Q: The target is holo-[acyl-carrier-protein] synthase from the Parcubacteria group: MKNARGFGVGVDIEDIGRFAELRRVKDKLFLQKIFTSRELDYCFSKNDPAPHLAARFCAKEAIVKALHSLGESDMSYADIEIIKLSRGAPYVRFVREQNDLHVSISLSHTKDIALASALAIRI

The starting minibinder is: DSEFEELIERAVREFVEKMDEIMEKFEKSNGKDREERKELVREVARNVRYFEKTMEEILRENS

Here is the predicted structure of the unmutated complex.
């Protein structure tokens, strides 16, 4: 049965350096376990992909923690897509539809560290 | 209940707005001061605790 609280919050912090040596072709199988193809397209379009990869991984970690607090334990990183538009806050899409689940995220990074938070509400 | 939904929407909006402010400060910090990073992480924790308390009260009053 679902958690009676009706919400979950997660926070994560990640070292950007973990992502500094990843190459799109060489590390394809590893990257595909964590990121969707659309996320990889976005991150590797940047001069330095590492902060963008780290921020998205950080956001996904925060989301998984928030969902786990709600009793949702089946979600893998690749089931979650972080979408960044040129304007507005980033948002979350689930690869498999999740009825009655609303998720909000905040994410940021410096040159060394990524930080993210997630709030999940079951409606 | 529209009043219940409004309380939740306000709590969520305030949480997200404050969290976005903290994230902006974190990005602007440029990593130059370890104590500033620690304080920003503490701000995150405070915002989470405040939201949790607010939501617990809302849910309790409507159970």
């Amino acid at each position: 049965m679902k958690n009676a609280r009706g919400f979950g919050v997660g926070v994560d912090i990640e070292d950007i350096g973990r992502f500094a040596e990843l190459r799109r072709v060489k590390d394809k199988l590893f990257l595909q376990k964590i990121f969707t193809s659309r996320e990889l397209d976005y991150c590797f379009s940047k001069n330095d992909p590492a902060p963008h990869l780290a921020a998205r991984f950080c956001a996904k970690e925060a989301i998984v923690k928030a969902l786990h607090s709600l009793g949702e334990s089946d979600m893998s990183y690749a089931d979650i897509e972080i979408i960044k538009l040129s304007r507005g806050a980033p948002y979350v899409r689930f690869v498999r539809e999740q009825n009655d689940l609303h998720v909000s995220i905040s994410l940021s990074h410096t040159k060394d560290i990524a930080l993210a938070s997630a709030l999940a509400i079951r409606i | 209940d529209s009043e219940f939904e409004e309380l939740i929407e306000r709590a969520v909006r305030e949480f997200v707005e404050k969290m976005d402010e903290i994230m902006e400060k974190f990005e602007k910090s440029n990593g130059k001061d370890r104590e500033e990073r620690k304080e920003l992480v503490r701000e995150v924790a405070r915002n989470v605790r405040y939201f949790e308390k607010t939501m617990e009260e809302i849910l309790r009053e409507n159970s």

A: All structures and binding outcomes here are computed rather than measured.

Q: Binder L59, in helix 2, rests against target R5 and F7. Which way does affinity move with L59→F?

A: Upward, in the prediction, so this becomes the parent. F59 keeps both contacts and adds target A4 and G6, while binder E9 hydrogen-bonds to the target's M1 backbone. The broader ring probably covers more of this strand.

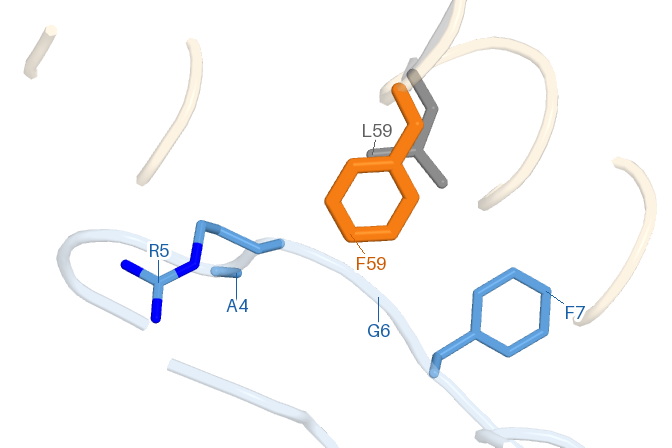
L59→F, with the old side chain gray, the new one orange, and target A4, R5, G6 and F7 blue. Each close-up shows one of several predicted models, with close polar atoms joined by dashes; the text goes by what most predictions agree on, which may be fewer bonds.

Q: Binder V44 touches target V11. Is V44→A better, worse or a tie?

A: Worse, as modelled, with no reliable placement of the binder. Alanine may be too small to maintain the hydrophobic packing.

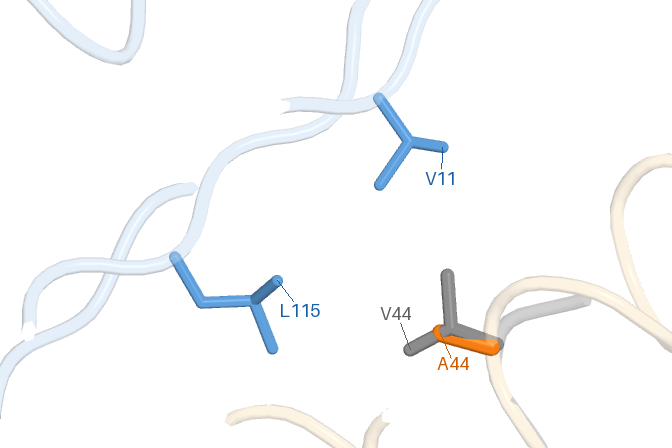
V44→A beside target V11 and L115.

Q: In helix 1, binder V12 touches target L119, and binder M23 meets target S106 through S108, L115 and A116. Would I regret ordering V12→I with M23→F?

A: Probably; predicted binding gets worse. I12 adds target M1 and I121, and F23 adds S117, but the E9 hydrogen bond disappears and binder M19 and F51 lose contacts. Extra bulk may disturb the fit, though neither mutation is isolated.

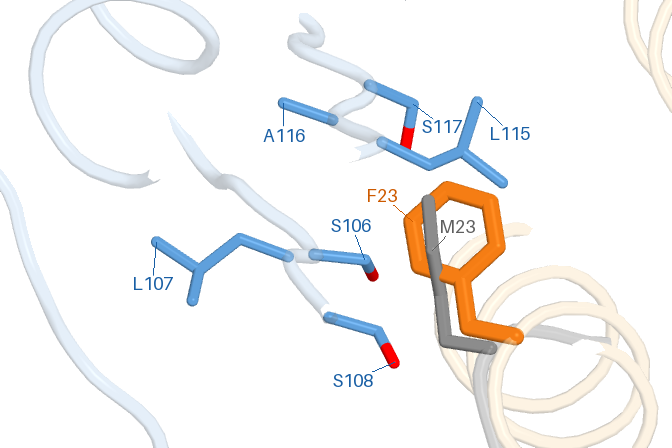
M23→F among target S106, S108, L115 and S117.

Q: Binder F26 lies against target H109, T110, I113 and L115. Does F26→Y make a weaker binder?

A: No, a stronger one by prediction, and the new parent. Y26 keeps only I113, but the binder shifts: its I8, F15 and V16 gain target I121, S117 and S106, respectively, while some contacts at the target's N-terminus go. The hydroxyl may favor this new seating.

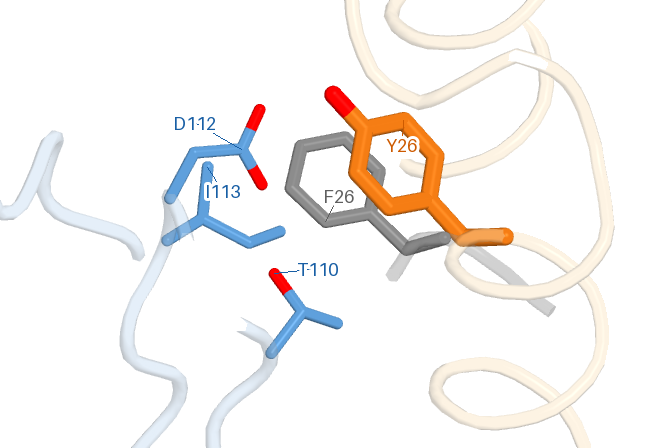
F26→Y near target T110, D112 and I113, with the old binder laid onto the new pose.

Q: Binder V48, in helix 2, sits on target V11. How would you characterise V48→I?

A: Very unfavorable: predicted binding suffers badly, and no dependable pose emerges. There is probably little room for a larger side chain against this strand.

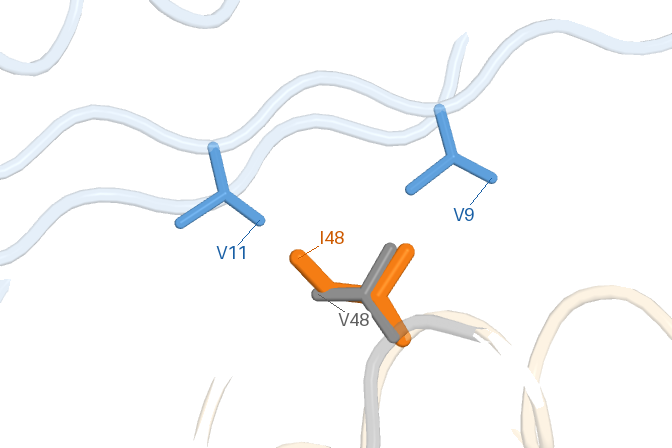
V48→I beside target V9 and V11.

Q: Binder M23 now contacts target S108, H109, I113 and L115, and binder loop residue G31 grazes target D112. Does M23→I with G31→N leave binding intact?

A: No, it greatly impairs modelled binding. The pose changes, and neither new residue holds a steady contact. Isoleucine's early branching may fit poorly, or the loop may need glycine's flexibility.

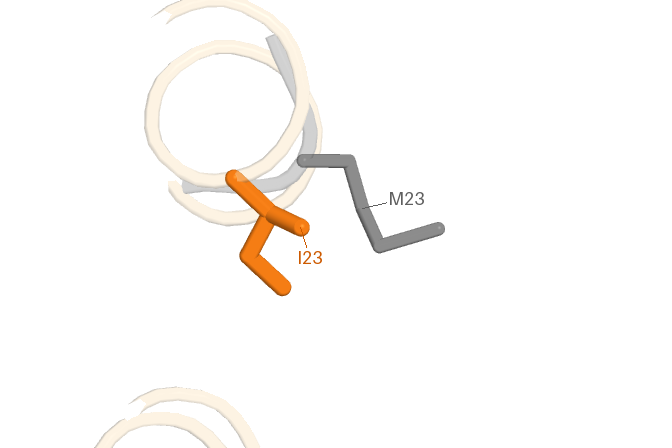
M23→I, with the old binder laid onto the new pose.

Q: Binder F4, early in helix 1, touches target M1. Where does affinity go with F4→H?

A: Downward, as computed. H4 has no lasting contact, perhaps because its polar ring suits methionine less well.

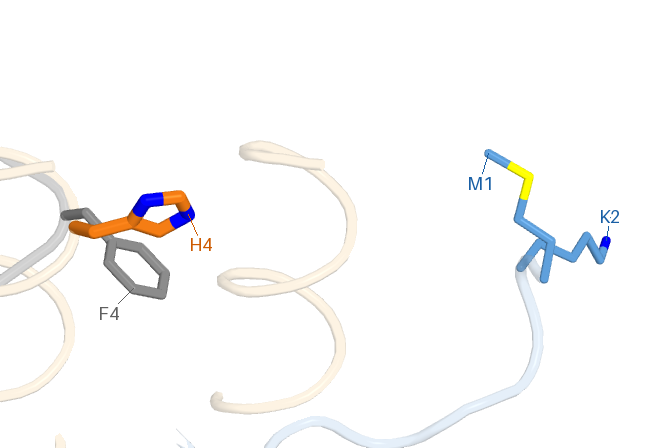
F4→H near target M1 and K2.

Q: Binder R37, in helix 2, forms a salt bridge with target D15. How would you tag R37→N: better, worse or tie?

A: Far worse in the prediction, with the binder's position uncertain. Short, neutral asparagine cannot replace the charge pair, which probably anchors this end of the helix.

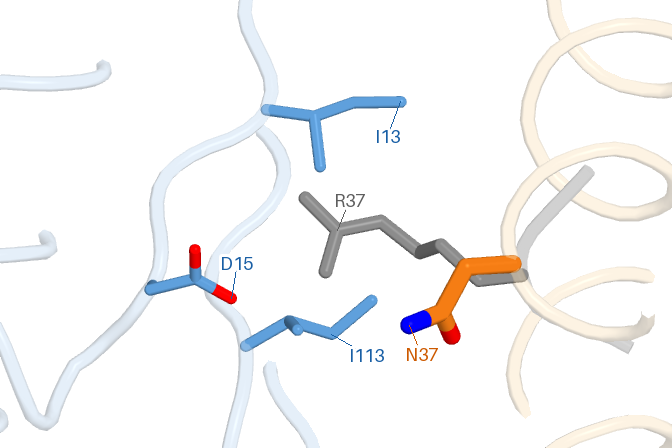
R37→N laid onto the parent's pose, near target I13, D15 and I113.

Q: Binder E27 touches target T110, binder L40 brushes target I113, and binder E56 lies on target F7. Would I regret combining E27→M, L40→M and E56→D?

A: Probably; expected binding gets much worse. Without a trustworthy pose, the contacts cannot say which mutation is responsible.

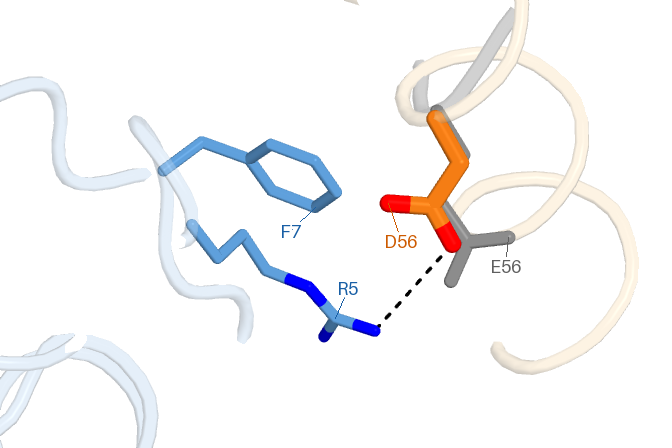
E56→D beside target R5 and F7.

Q: Binder E27 meets target T110, binder R37 pairs with target D15, and binder F59 covers target G6, F7 and I121. Do E27→K, R37→N and F59→I weaken binding?

A: Yes, it is predicted to be far weaker, with no clear placement. R37→N is damaging alone and could explain this, leaving the other mutations' effects unknown.

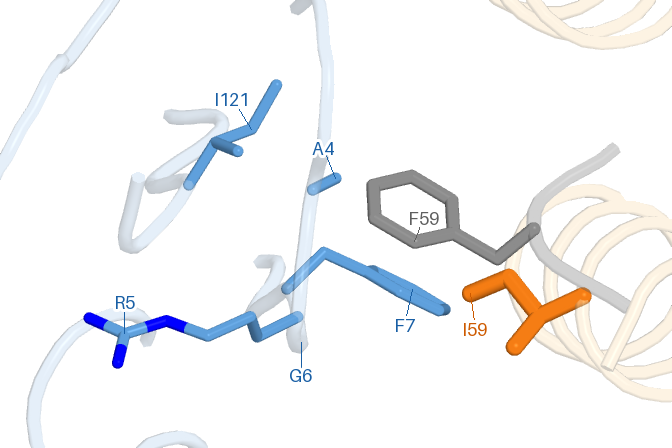
F59→I near target G6, F7 and I121.

Q: Binder F15 and V16 touch target S117 and S106, respectively, and F59 covers that same F7 patch. What is the effect of F15→E, V16→A and F59→H?

A: Unfavorable: computed binding suffers. E15 hydrogen-bonds to S117, but A16 only skims S106 and H59 retains just F7. Lost nonpolar packing plausibly outweighs the new bond.

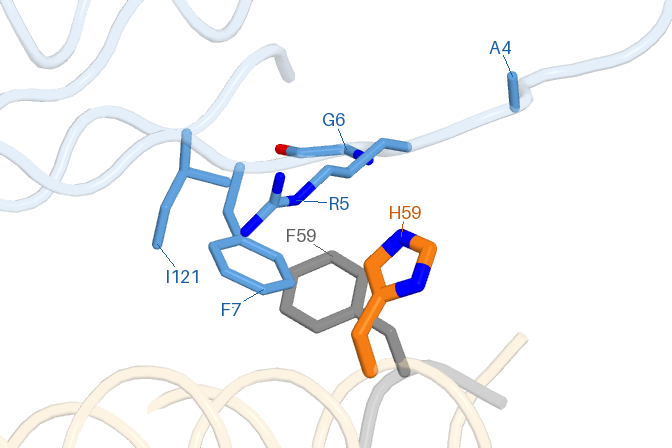
F59→H near target G6, F7 and I121.

Q: Binder E5, in helix 1, has no steady partner, while V48 rests on target V11. Does binding survive E5→T with V48→W?

A: It is severely impaired in the prediction, and the pose is unresolved. Tryptophan probably crowds the strand, consistent with V48→I, though E5→T may contribute.

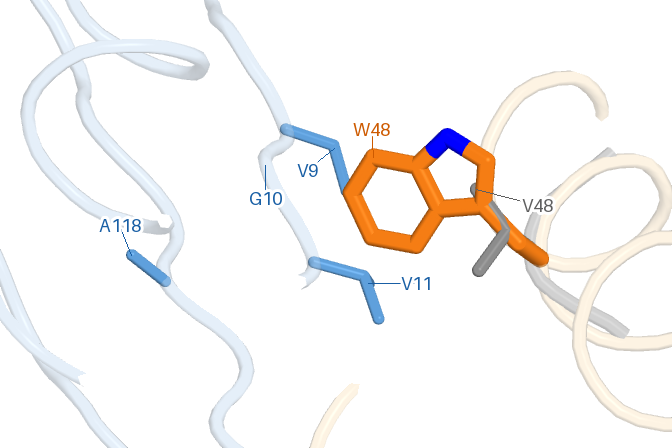
V48→W laid onto the parent's pose, near target V9, G10, V11 and A118.

Q: Binder Y26 touches target I113, and neighboring E27 touches target T110. Which way does affinity move with Y26→F and E27→D?

A: Sharply downward, as modelled, without a reliable pose. Removing the hydroxyl may undo its earlier benefit, but the two mutations cannot be separated here.

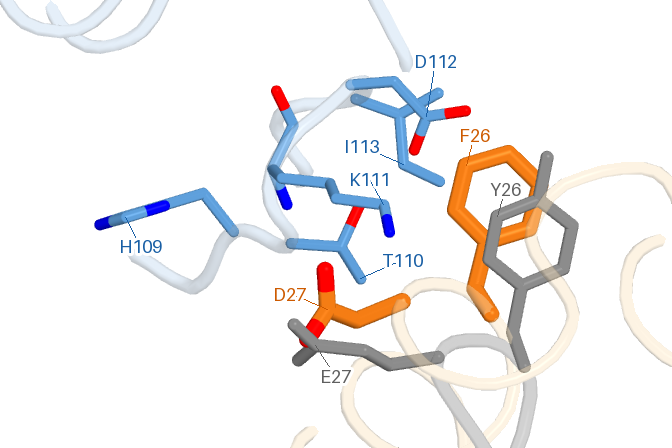
Y26→F and E27→D laid onto the parent's pose, near target H109 through I113.

Q: Binder F4 touches target M1, binder D20 grazes target S108, and binder F51 rests on target V9. Is the design with F4→N, D20→Q and F51→I better, worse or tied?

A: Worse, by prediction. N4 has no stable contact, Q20 brushes target S106, and I51 keeps V9, while other helix 1 contacts rearrange. Losing the aromatic rings may cost packing, as F4→H also suggests.

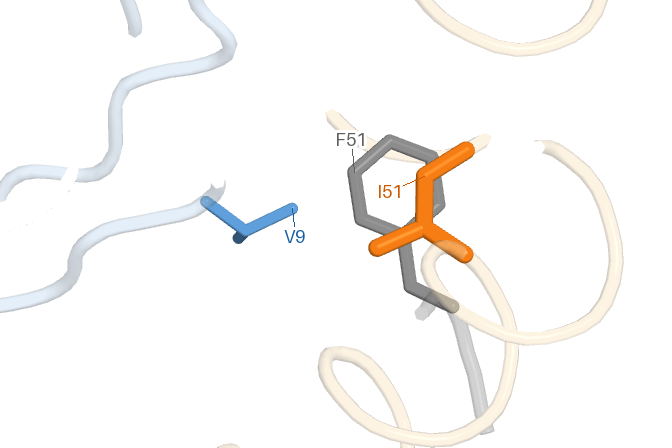
F51→I beside target V9.

Q: Binder E5 has no steady target contact. Would I regret ordering E5→I?

A: Probably; modelled binding gets worse. I5 finds no partner either, and binder R37 gains target I113, so the contacts do not explain the decline.

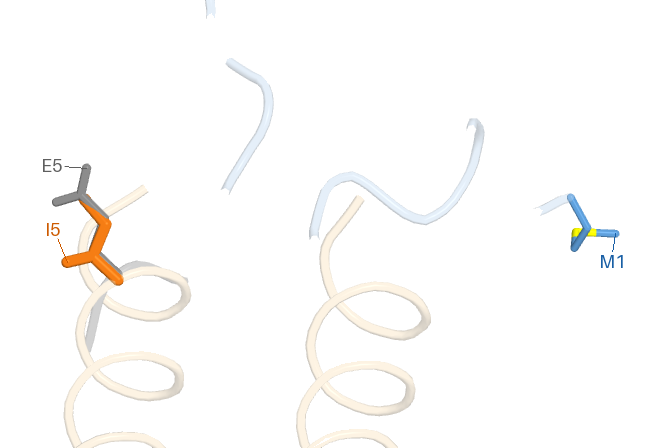
E5→I near target M1.

Q: Binder M23 contacts target S108, H109, I113 and L115; binder E27 touches target T110; binder L40 just reaches target I113. Do M23→L, E27→D and L40→F make a weaker binder?

A: No, a much stronger one by prediction, and it becomes the parent. L23 meets target S108, H109, T110 and L115, D27 keeps T110, and F40 reaches I13. Binder F51 gains target L119, while Y26 loses I113. Leucine's shape and the larger ring at 40 may improve hydrophobic packing, but the credit belongs to the combination.

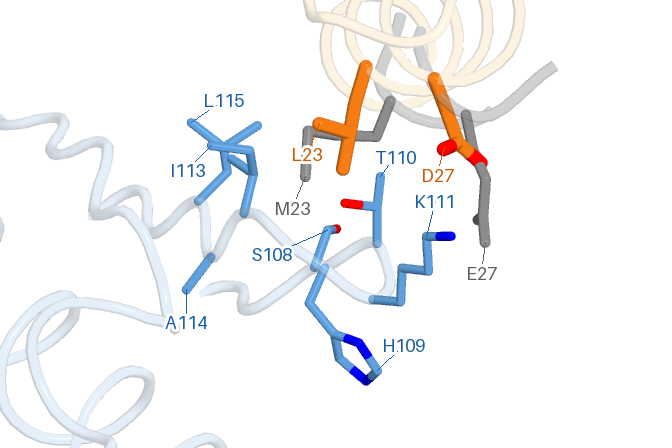
M23→L and E27→D near target S108, H109, T110 and L115.

Q: In helix 1, binder M19 lies on target L115, and D27 on target T110. How would you characterise M19→V with D27→Q?

A: Strongly unfavorable for predicted binding. Both residues keep their partners, although binder F51 loses target L119. Valine's shorter reach and poorer helix propensity may matter, but the contacts hardly explain so large a drop.

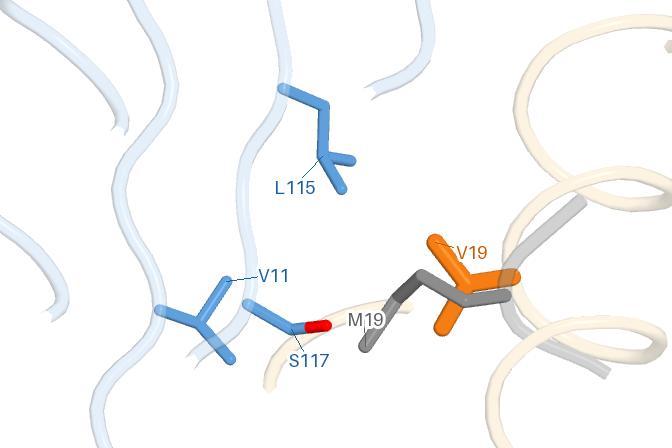
M19→V near target V11, L115 and S117.

Q: Binder D1, at the chain's tip, has no steady contact, and V48 sits on target V11. Does D1→S with V48→T leave binding intact?

A: Yes, and predicted binding improves, so both are carried forward. S1 remains without a partner and T48 keeps V11, while binder M19 gains target V11 and F40 gains target I113. Threonine is about valine's size, which probably preserves the fit, though either mutation could supply the gain.

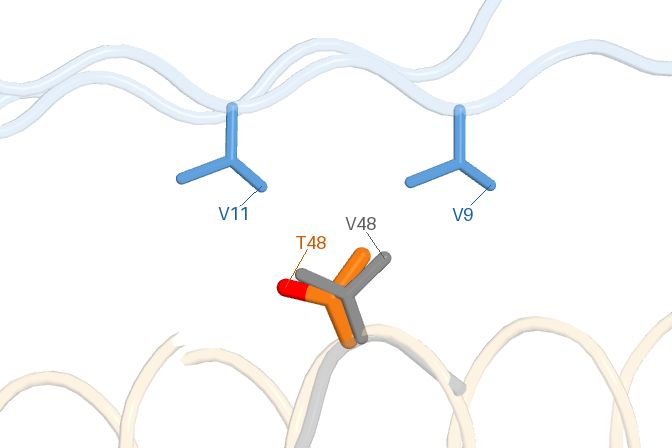
V48→T beside target V9 and V11.

Q: Which design is best overall?

A: That last one, predicted to bind far better than the start, with a confidently modelled interface. It carries D1→S, M23→L, F26→Y, E27→D, L40→F, V48→T and L59→F: SSEFEELIERAVREFVEKMDEILEKYDKSNGKDREERKEFVREVARNTRYFEKTMEEIFRENS

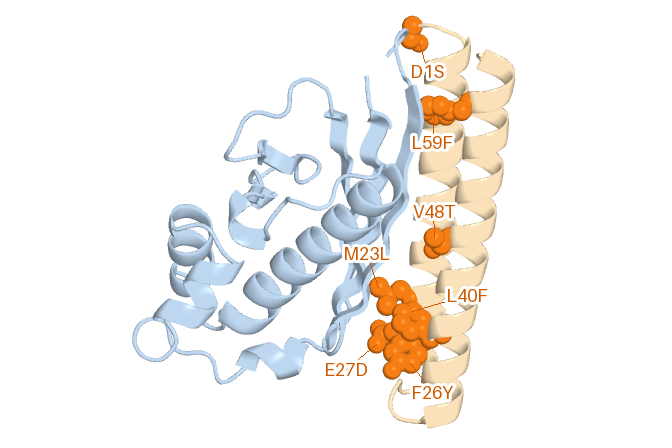
The final complex, with the target pale blue, the binder pale orange and side chains that differ from the start as orange spheres.

Q: What does this target want from a binder?

A: The predictions favor a largely hydrophobic face fitted across the target's strands. On binder helix 2, that means aromatic F59 over target A4, G6, F7 and I121, F51 on V9, and F40 on I13 and I113. Between them, they favor valine over alanine at 44 and a compact valine or threonine at 48, against target V11. Binder R37 supplies the positive charge for target D15.

On helix 1, they favor F4 near the target's N-terminus, nonpolar F15 and V16 on target S117 and S106, flexible M19 on V11 and L115, L23 along S108 to T110, and Y26 on I113. Binder D20 hydrogen-bonds to target S108, E5 to the M1 backbone, and D27 meets T110. Several of these preferences rest only on combined mutations.

The predictions argue against enlarging binder position 48, shrinking 44, removing the charge at 37, putting isoleucine at 5, or replacing contacting aromatic rings with small polar side chains.